# Exploring a minibinder for an alpha-galactosidase

The target is alpha-galactosidase from Pedobacter cryoconitis, possibly a single domain of it: MTDGREEEITKAEYASQMSLWCMLASPLAATNDIRHMTEEVKRILLNPEVILLNQDSLGKQAVRKLNNETWIVFLKPLANGDYALAILNRTDQTRKITYNFGLTGNYQIRDLWQHKVIATGNNWSGNVNSYETKLFRLIRK

The starting design is a 65-residue minibinder: GYRVLLILPAPPDENGEIDEEELEREIEEFLRELRKIIPTVRYRVIRVPNKDGTVKRIVIFYYRD

The two are predicted to dock like this:
């Protein structure tokens, strides 16, 4: 709902924005005043795995793999042969996706917001909450 | 080359003013945290005029790669 509950939407929105910005080759820009961020928002902006993904030495921006009414998916090649994968649910409802990476090989799927490997494979299936972006590092096995 | 890492605004208050000491403290806090990730991070502050004649600050964190 969009009835003025900006604090809750703002947290999920910031994490989603951060996830998407790290897939670009552009700098990470926030809209919040540097002087007036909560500690939680600062933690989102300062996630080291996300920052290092954006700053990857290969310097290649992600390719948009899917863009429809429900999903936006980005895939970013990284210098060491890994990939980053971002899956955004652009709807107001939790939705399930199965996404095949379209990559040769088998991958450890590391969730960069949970800071852990959550699965292994060449696809990922799971629920994505309303306006959430899943952000994974795909580590070639 | 130089790479820009993070850009954060500091708009003026309702009187068109900015508390410079507060801004400096918050910049230093961010710089300390960013340097834990990329030790060579530096920053620059630029002044950007608004249409109403006030001036906002844009803080740019960057490093040499």
């Amino acid at each position: 709902m969009t009835d003025g509950r900006e604090e809750e939407i703002t947290k999920a929105e910031y994490a989603s924005q951060m996830s998407l910005w790290c897939m670009l080759a552009s700098p990470l820009a926030a809209t919040n005043d540097i002087r007036h961020m909560t500690e939680e928002v600062k933690r989102i902006l300062l996630n080291p795995e996300v920052i290092l993904l954006n700053q990857d030495s290969l310097g290649k921006q992600a390719v948009r793999k899917l863009n429809n009414e429900t999903w936006i998916v980005f895939l970013k090649p990284l210098a060491n042969g890994d990939y980053a994968l971002a899956i955004l649910n652009r709807t107001d409802q939790t939705r399930k996706i199965t996404y095949n990476f379209g990559l040769t090989g088998n991958y450890q799927i590391r969730d960069l917001w949970q800071h852990k490997v959550i699965a292994t494979g060449n696809n990922w299936s799971g629920n994505v909450n309303s306006y959430e972006t899943k952000l994974f590092r795909l580590i070639r096995k | 080359g130089y790479r820009v890492l993070l850009i954060l605004p500091a708009p003026p208050d309702e009187n068109g003013e900015i508390d410079e000491e507060e801004l400096e403290r918050e910049i230093e806090e961010f710089l300390r945290e960013l340097r834990k990730i990329i030790p060579t991070v530096r920053y620059r502050v630029i002044r950007v005029p608004n249409k109403d004649g006030t001036v906002k600050r844009i803080v740019i964190f960057y490093y040499r790669d």

The binder's first strand pairs with the backbone of a target loop running from Pro27 to Met37. Its first helix lies across that loop and the target's helical residues Lys42 and Leu46, while its third strand reaches the target's Ile34 and Gln55.

All structures here are predicted, and every verdict on binding is computed from them rather than measured.

## 1. Arg3 to Tyr and Ile7 to Ala

The binder's Arg3 hydrogen-bonds to the target's Gln55. Its Ile7 pairs backbones with the target's Leu28 and Ala30 and rests on Ala29. How does the strand take these replacements?

The variant ranks worse than the start, and its placement is uncertain. Losing arginine's hydrogen bonds or isoleucine's preference for strands could be responsible.

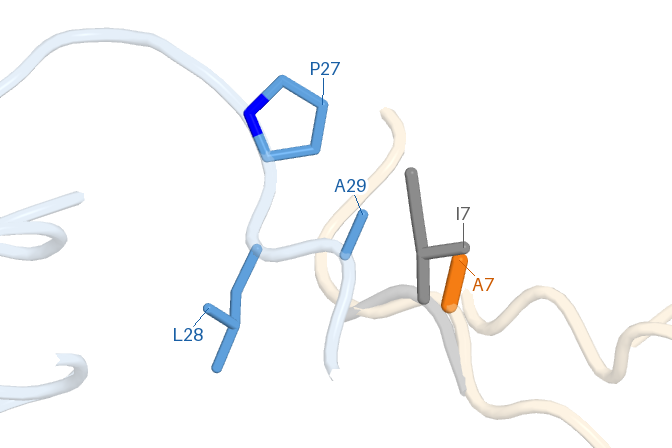
Ile7 to Ala beside target Pro27, Leu28 and Ala29, with the old side chain gray, the new one orange and the target's residues blue. Dashes in these pictures mark polar contacts in a single prediction; a bond that most other predictions lack is treated as absent in the text.

## 2. Glu33 to Phe and Phe61 to Ile

The binder's Glu33 leans on the target's Leu46, and its Phe61 on the target's Ile34. What follows when one position gains a ring and the other loses one?

By the model, binding becomes less likely. No reliable complex emerges to show which replacement matters.

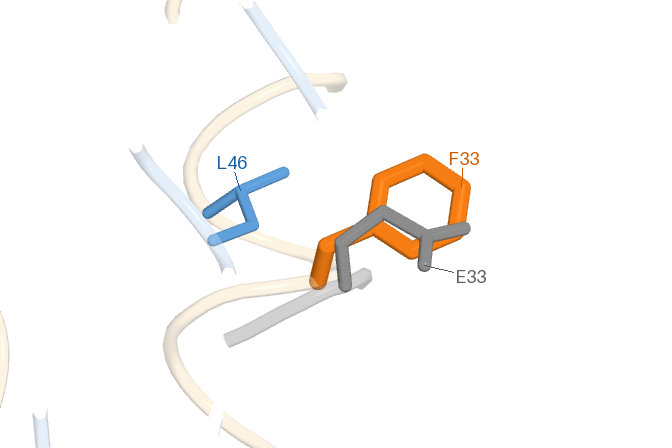
Glu33 to Phe beside target Leu46.

## 3. Ala10 to Trp

The binder's Ala10 only grazes the target's Asp33, Ile34 and Arg35. What does a much larger side chain do here?

It ranks worse, with no dependable binding position. Tryptophan may be too bulky this close to the loop.

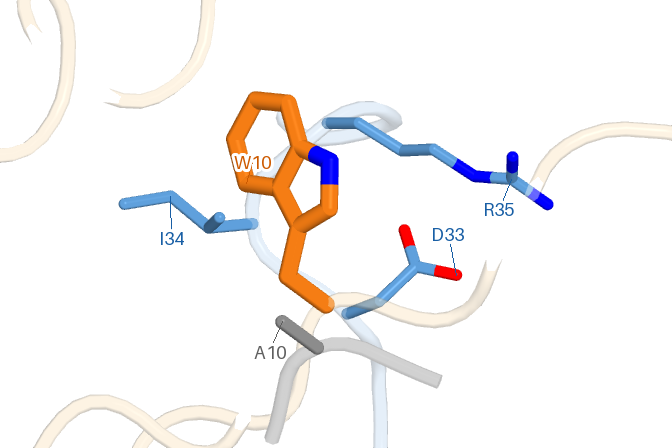
Ala10 to Trp beside target Asp33, Ile34 and Arg35.

## 4. Leu5 to Ile

The binder's Leu5 pairs backbones with the target's Leu28 and touches Gln55. Does moving the side chain's branch point matter?

The ranking hardly moves, so Leu5 stays. Isoleucine gives up Gln55 but keeps the backbone bond, which may be the more important contact.

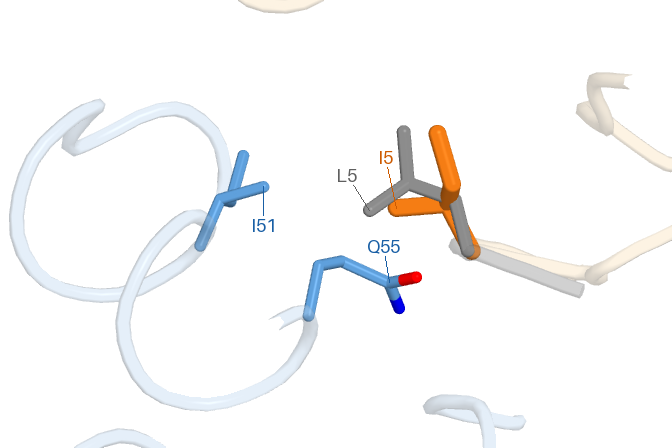
Leu5 to Ile beside target Ile51 and Gln55.

## 5. Phe30 to Glu

The binder's Phe30 nestles against the target's Ile34, Met37, Lys42 and Leu46. How does an acid fare there?

This variant ranks far worse and cannot be placed with confidence. Despite the nearby lysine, the patch is mostly hydrophobic, and burying a charge in it is probably costly.

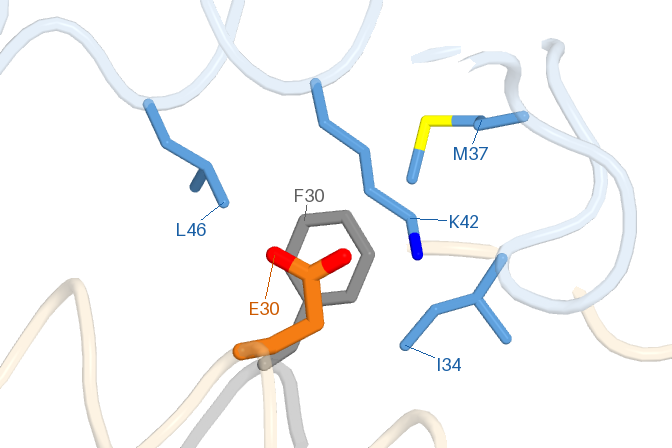
Phe30 to Glu beside target Ile34, Met37, Lys42 and Leu46.

## 6. Leu34 to Ala and Ile37 to Met

The binder's Leu34 meets the target's Leu46, and its Ile37 meets Pro48, Ile51 and Leu52. What comes of reshaping these hydrophobic contacts?

The model finds binding far less likely and settles on no clear arrangement. Alanine may leave a gap, or flexible methionine may fit poorly.

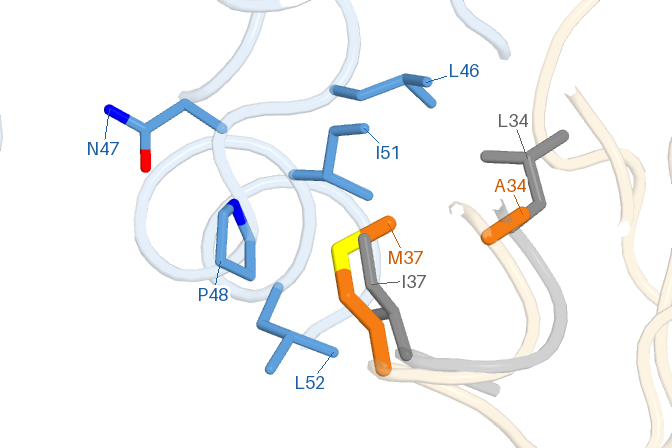
Leu34 to Ala and Ile37 to Met beside target Leu46, Asn47, Pro48, Ile51 and Leu52.

## 7. Glu26 to Ala

The binder's Glu26 lies against the target's Ile34 and Arg35 and forms a salt bridge with Lys42. What does trimming it do?

The variant ranks far better and becomes the best design so far. Ala26 still touches Ile34 and Arg35, while the binder's Glu22 gains a salt bridge to the target's Arg35 and a hydrogen bond to His36. A small, helix-friendly residue may seat the helix better, outweighing the lost bridge.

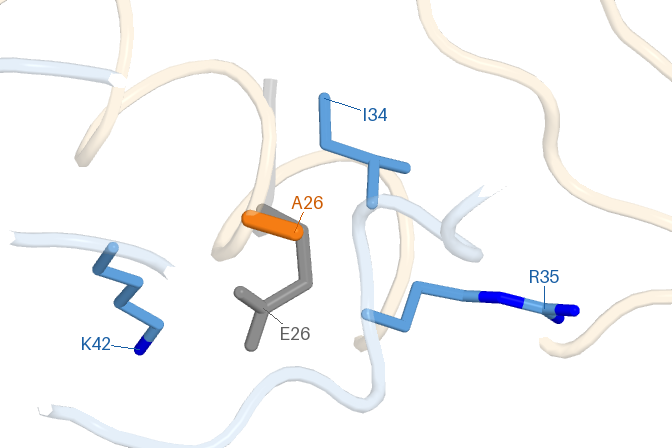
Glu26 to Ala beside target Ile34, Arg35 and Lys42.

## 8. Leu5 to Ile and Leu6 to Ile

The binder's Leu5 touches the target's Gln55 and pairs backbones with Leu28, on which the binder's Leu6 rests. How do neighboring isoleucines compare?

They rank better, and both join Ala26 in the best design so far. Ile5 keeps only its backbone bond, while Ile6 additionally reaches the target's Leu45. Some contacts elsewhere lapse, including the bond to His36. Ile5 alone changed little earlier, which hints at Ile6, although the background now differs.

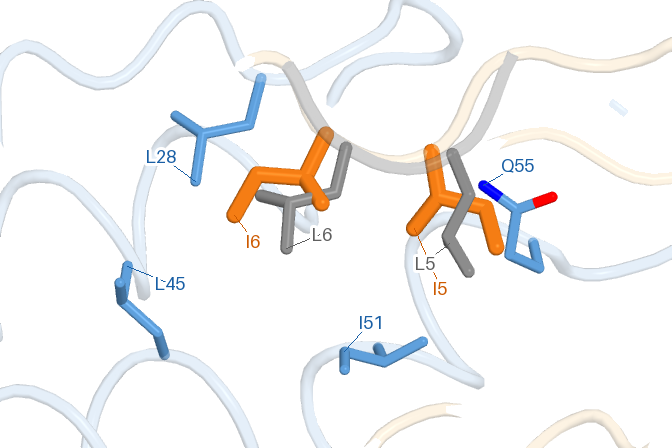
Leu5 to Ile and Leu6 to Ile beside target Leu28, Leu45, Ile51 and Gln55.

## 9. Ile7 to Leu and Glu33 to Phe

The binder's Ile7 now holds the target's Leu28 and Ala30 through its backbone alone, and its Glu33 touches Leu46. Where does this pair of replacements rank?

It ranks worse than the best design so far. Leu7 adds contact with the target's Ala29, Phe33 keeps Leu46, and the binder's Tyr63 stops resting on Gln55. With more gained than lost, the contacts offer little explanation.

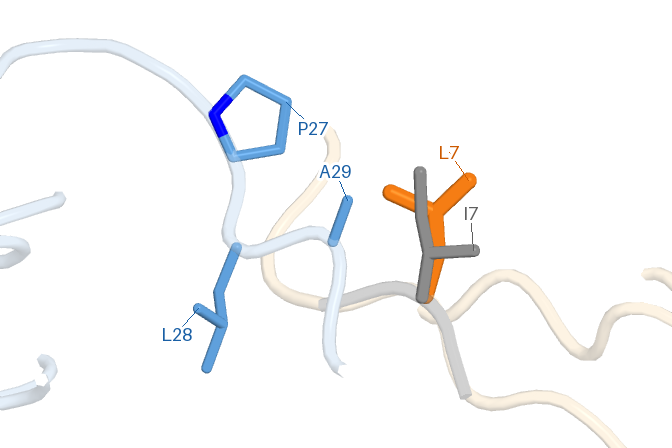
Ile7 to Leu beside target Pro27, Leu28 and Ala29.

## 10. Leu8 to Ile and Ala10 to Tyr

The binder's Leu8 sits against the target's Ile34, and its Ala10 skims Asp33 through Arg35. How does the strand respond?

Predicted binding is far less likely, and the complex is poorly defined. Crowding at position 10 would fit the tryptophan result, but Ile8 may contribute.

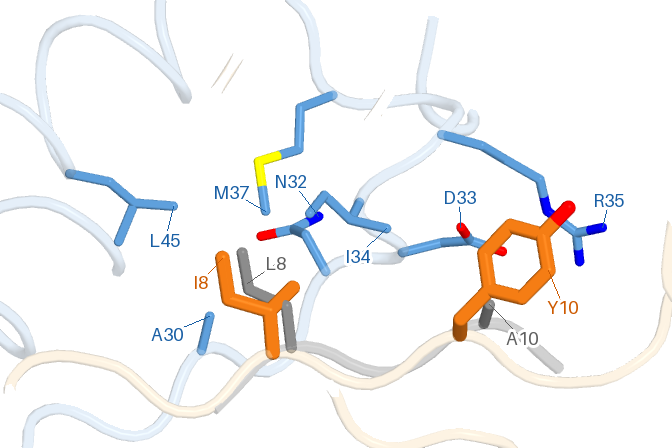
Leu8 to Ile and Ala10 to Tyr beside target Ala30, Asn32, Asp33, Ile34, Arg35, Met37 and Leu45.

## 11. Ile6 to Leu and Pro9 to Ile

The binder's Ile6 touches the target's Leu28 and Leu45. Its Pro9 lies on Thr31 and Asn32 and pairs backbones with Ile34. What is the combined effect?

The variant ranks worse. Leu6 loses the target's Leu45, while Ile9 trades packing on Asn32 for a backbone bond to it. Isoleucine's fit at 6 or proline's rigidity at 9 may be missed.

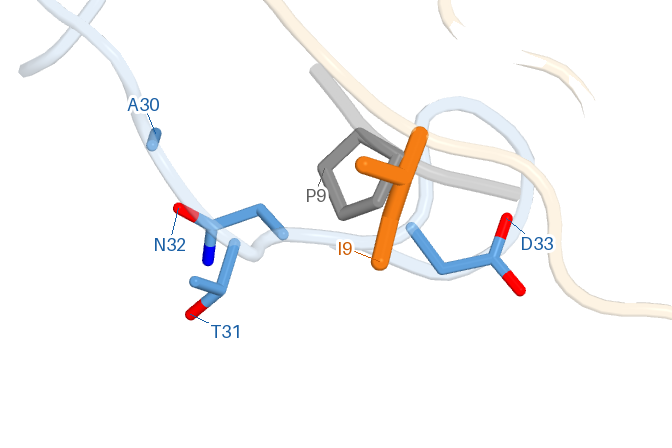
Pro9 to Ile beside target Ala30, Thr31, Asn32 and Asp33.

## 12. Phe30 to Pro

The binder's Phe30 now contacts the target's Met37 and Leu46. What does proline do in this helix?

It makes binding less likely, by the model. Pro30 touches the target's Ile34 and Leu46 but misses Met37, and the binder's Glu22 and Leu23 let go of Arg35. Proline may distort the helix.

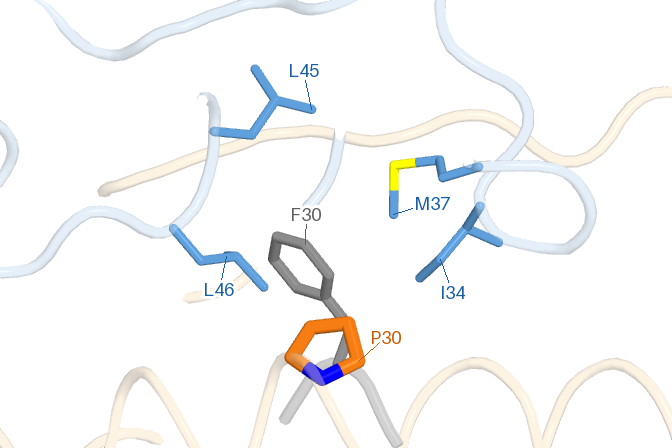
Phe30 to Pro beside target Ile34, Met37, Leu45 and Leu46.

## 13. Ile6 to Val and Phe30 to Leu

The binder's Ile6 spans the target's Leu28 and Leu45, and its Phe30 spans Met37 and Leu46. How do smaller hydrophobic residues compare?

Together they rank worse. Val6 loses the target's Leu45, and Leu30 exchanges Met37 for Ile34. Either may fill its space less well.

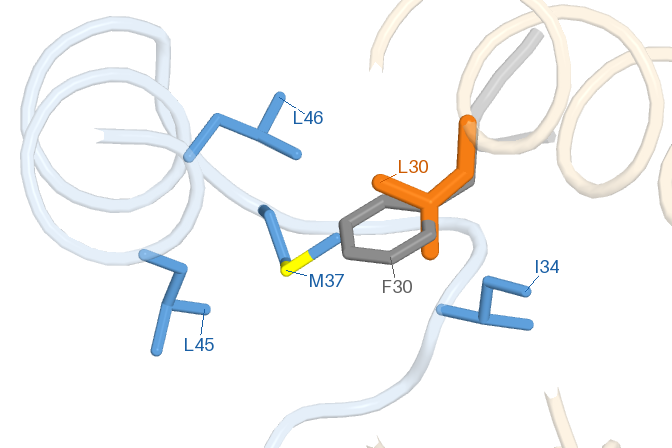
Phe30 to Leu beside target Ile34, Met37, Leu45 and Leu46.

## 14. Ile5 to Val and Phe30 to Tyr

The binder's Ile5 pairs backbones with the target's Leu28, while its Phe30 covers Met37 and Leu46. What do these close substitutes bring?

The model rates binding less likely, although the contacts persist and Tyr30 adds the target's Ile34. Tyrosine's hydroxyl might suit the hydrophobic patch poorly, but Val5 cannot be excluded.

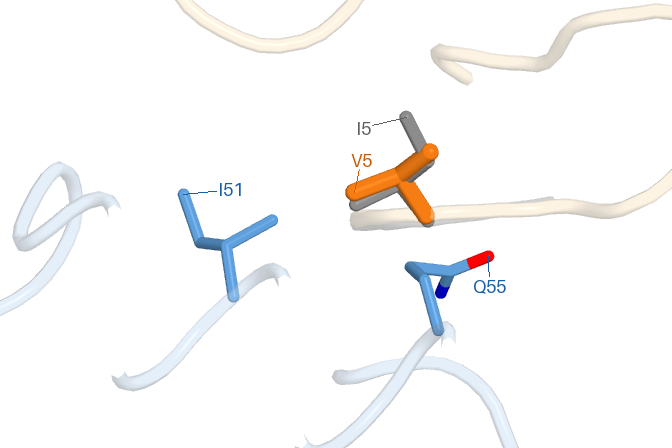
Ile5 to Val beside target Ile51 and Gln55.

## 15. Val4 to Glu and Ile7 to Thr

The binder's Val4 rests on the target's Pro27, and its Ile7 pairs backbones with Leu28 and Ala30. How do polar side chains fare?

The variant ranks better, and both replacements enter the best design so far. Their contacts persist, while the binder's Ile6 and Leu8 gain the target's Ala30, and Leu8 also reaches Asn32. The strand may sit more snugly, though neither replacement can be credited alone.

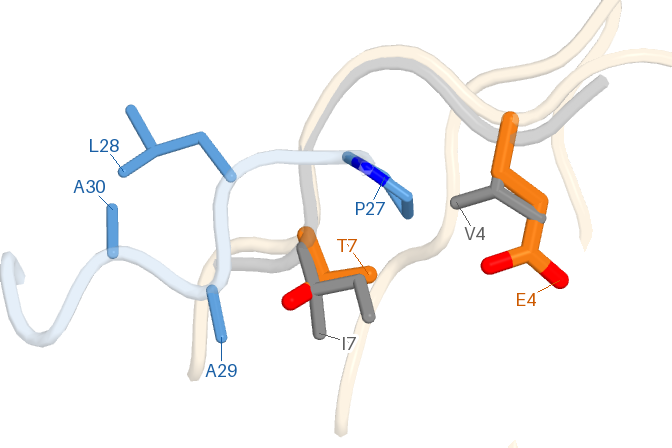
Val4 to Glu and Ile7 to Thr beside target Pro27, Leu28, Ala29 and Ala30.

## 16. Ile5 to Gln and Pro9 to Tyr

The binder's Ile5 pairs backbones with the target's Leu28. Its Pro9 does so with Ile34 and touches Thr31 and Asn32. What happens when both change?

The result ranks far worse. Gln5 picks up the target's Pro27, and Tyr9 trades packing on Asn32 for a backbone bond. The binder's Arg3 loses all contact with the target's Gln55, suggesting a shifted strand that loses an anchor.

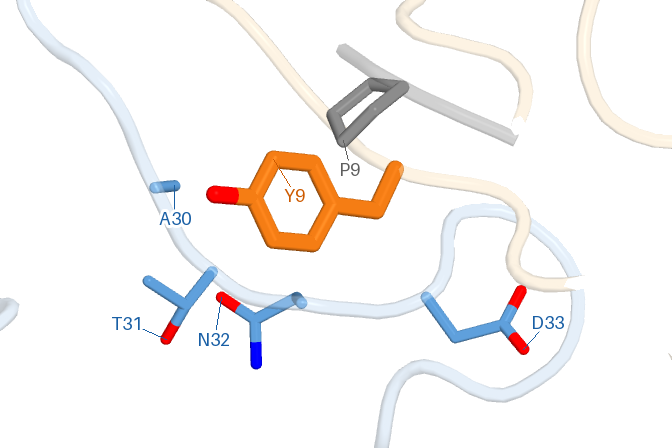
Pro9 to Tyr beside target Ala30, Thr31, Asn32 and Asp33.

## 17. Ile46 to Glu

The binder's Ile46, on its second strand, has no lasting contact with the target. Does a charge here matter?

The ranking is essentially unchanged, and Ile46 stays. Glu46 also makes no steady contact, which probably explains why.

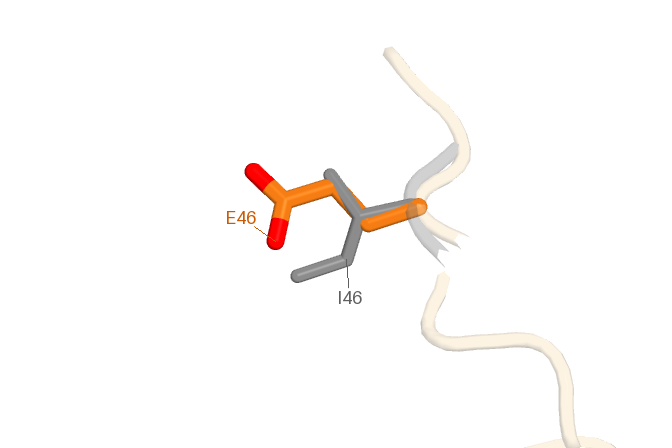
Ile46 to Glu, with no target residue close enough to show.

## What this target wants from a binder

The best design overall is variant 15, carrying Val4 to Glu, Leu5 to Ile, Leu6 to Ile, Ile7 to Thr and Glu26 to Ala. It ranks far better than the start, with a confidently predicted interface.

Its sequence is: GYREIITLPAPPDENGEIDEEELERAIEEFLRELRKIIPTVRYRVIRVPNKDGTVKRIVIFYYRD

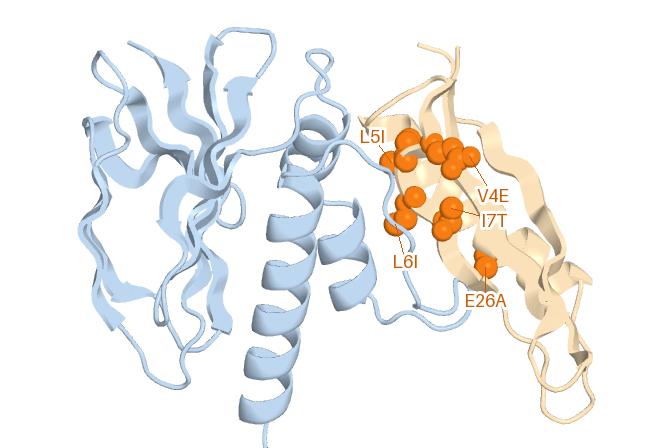
The final complex, with the target pale blue, the binder pale orange and the side chains that differ from the start as orange spheres.

The predictions favor a strand whose positions 5, 7 and 9 pair backbones with the target's Leu28, Ala30 and Ile34. On the binder, Ile6, Leu8 and Pro9 supply hydrophobic packing, Arg3 and Tyr63 hydrogen-bond to the target's Gln55, and positions 4 and 7 accept glutamate and threonine together.

In the binder's helix, the clearest predicted gain comes from a small alanine at 26, against the target's Ile34 and Arg35. The model also favors keeping Phe30 over the target's Met37 and Leu46, with Leu34 and Ile37 continuing the hydrophobic face.

The predictions argue against bulky rings at binder position 10 and against glutamate or proline at 30. Variants replacing Pro9 or placing phenylalanine at 33 also rank worse, though always with a second replacement present. Extra contacts alone do not reliably improve predicted binding.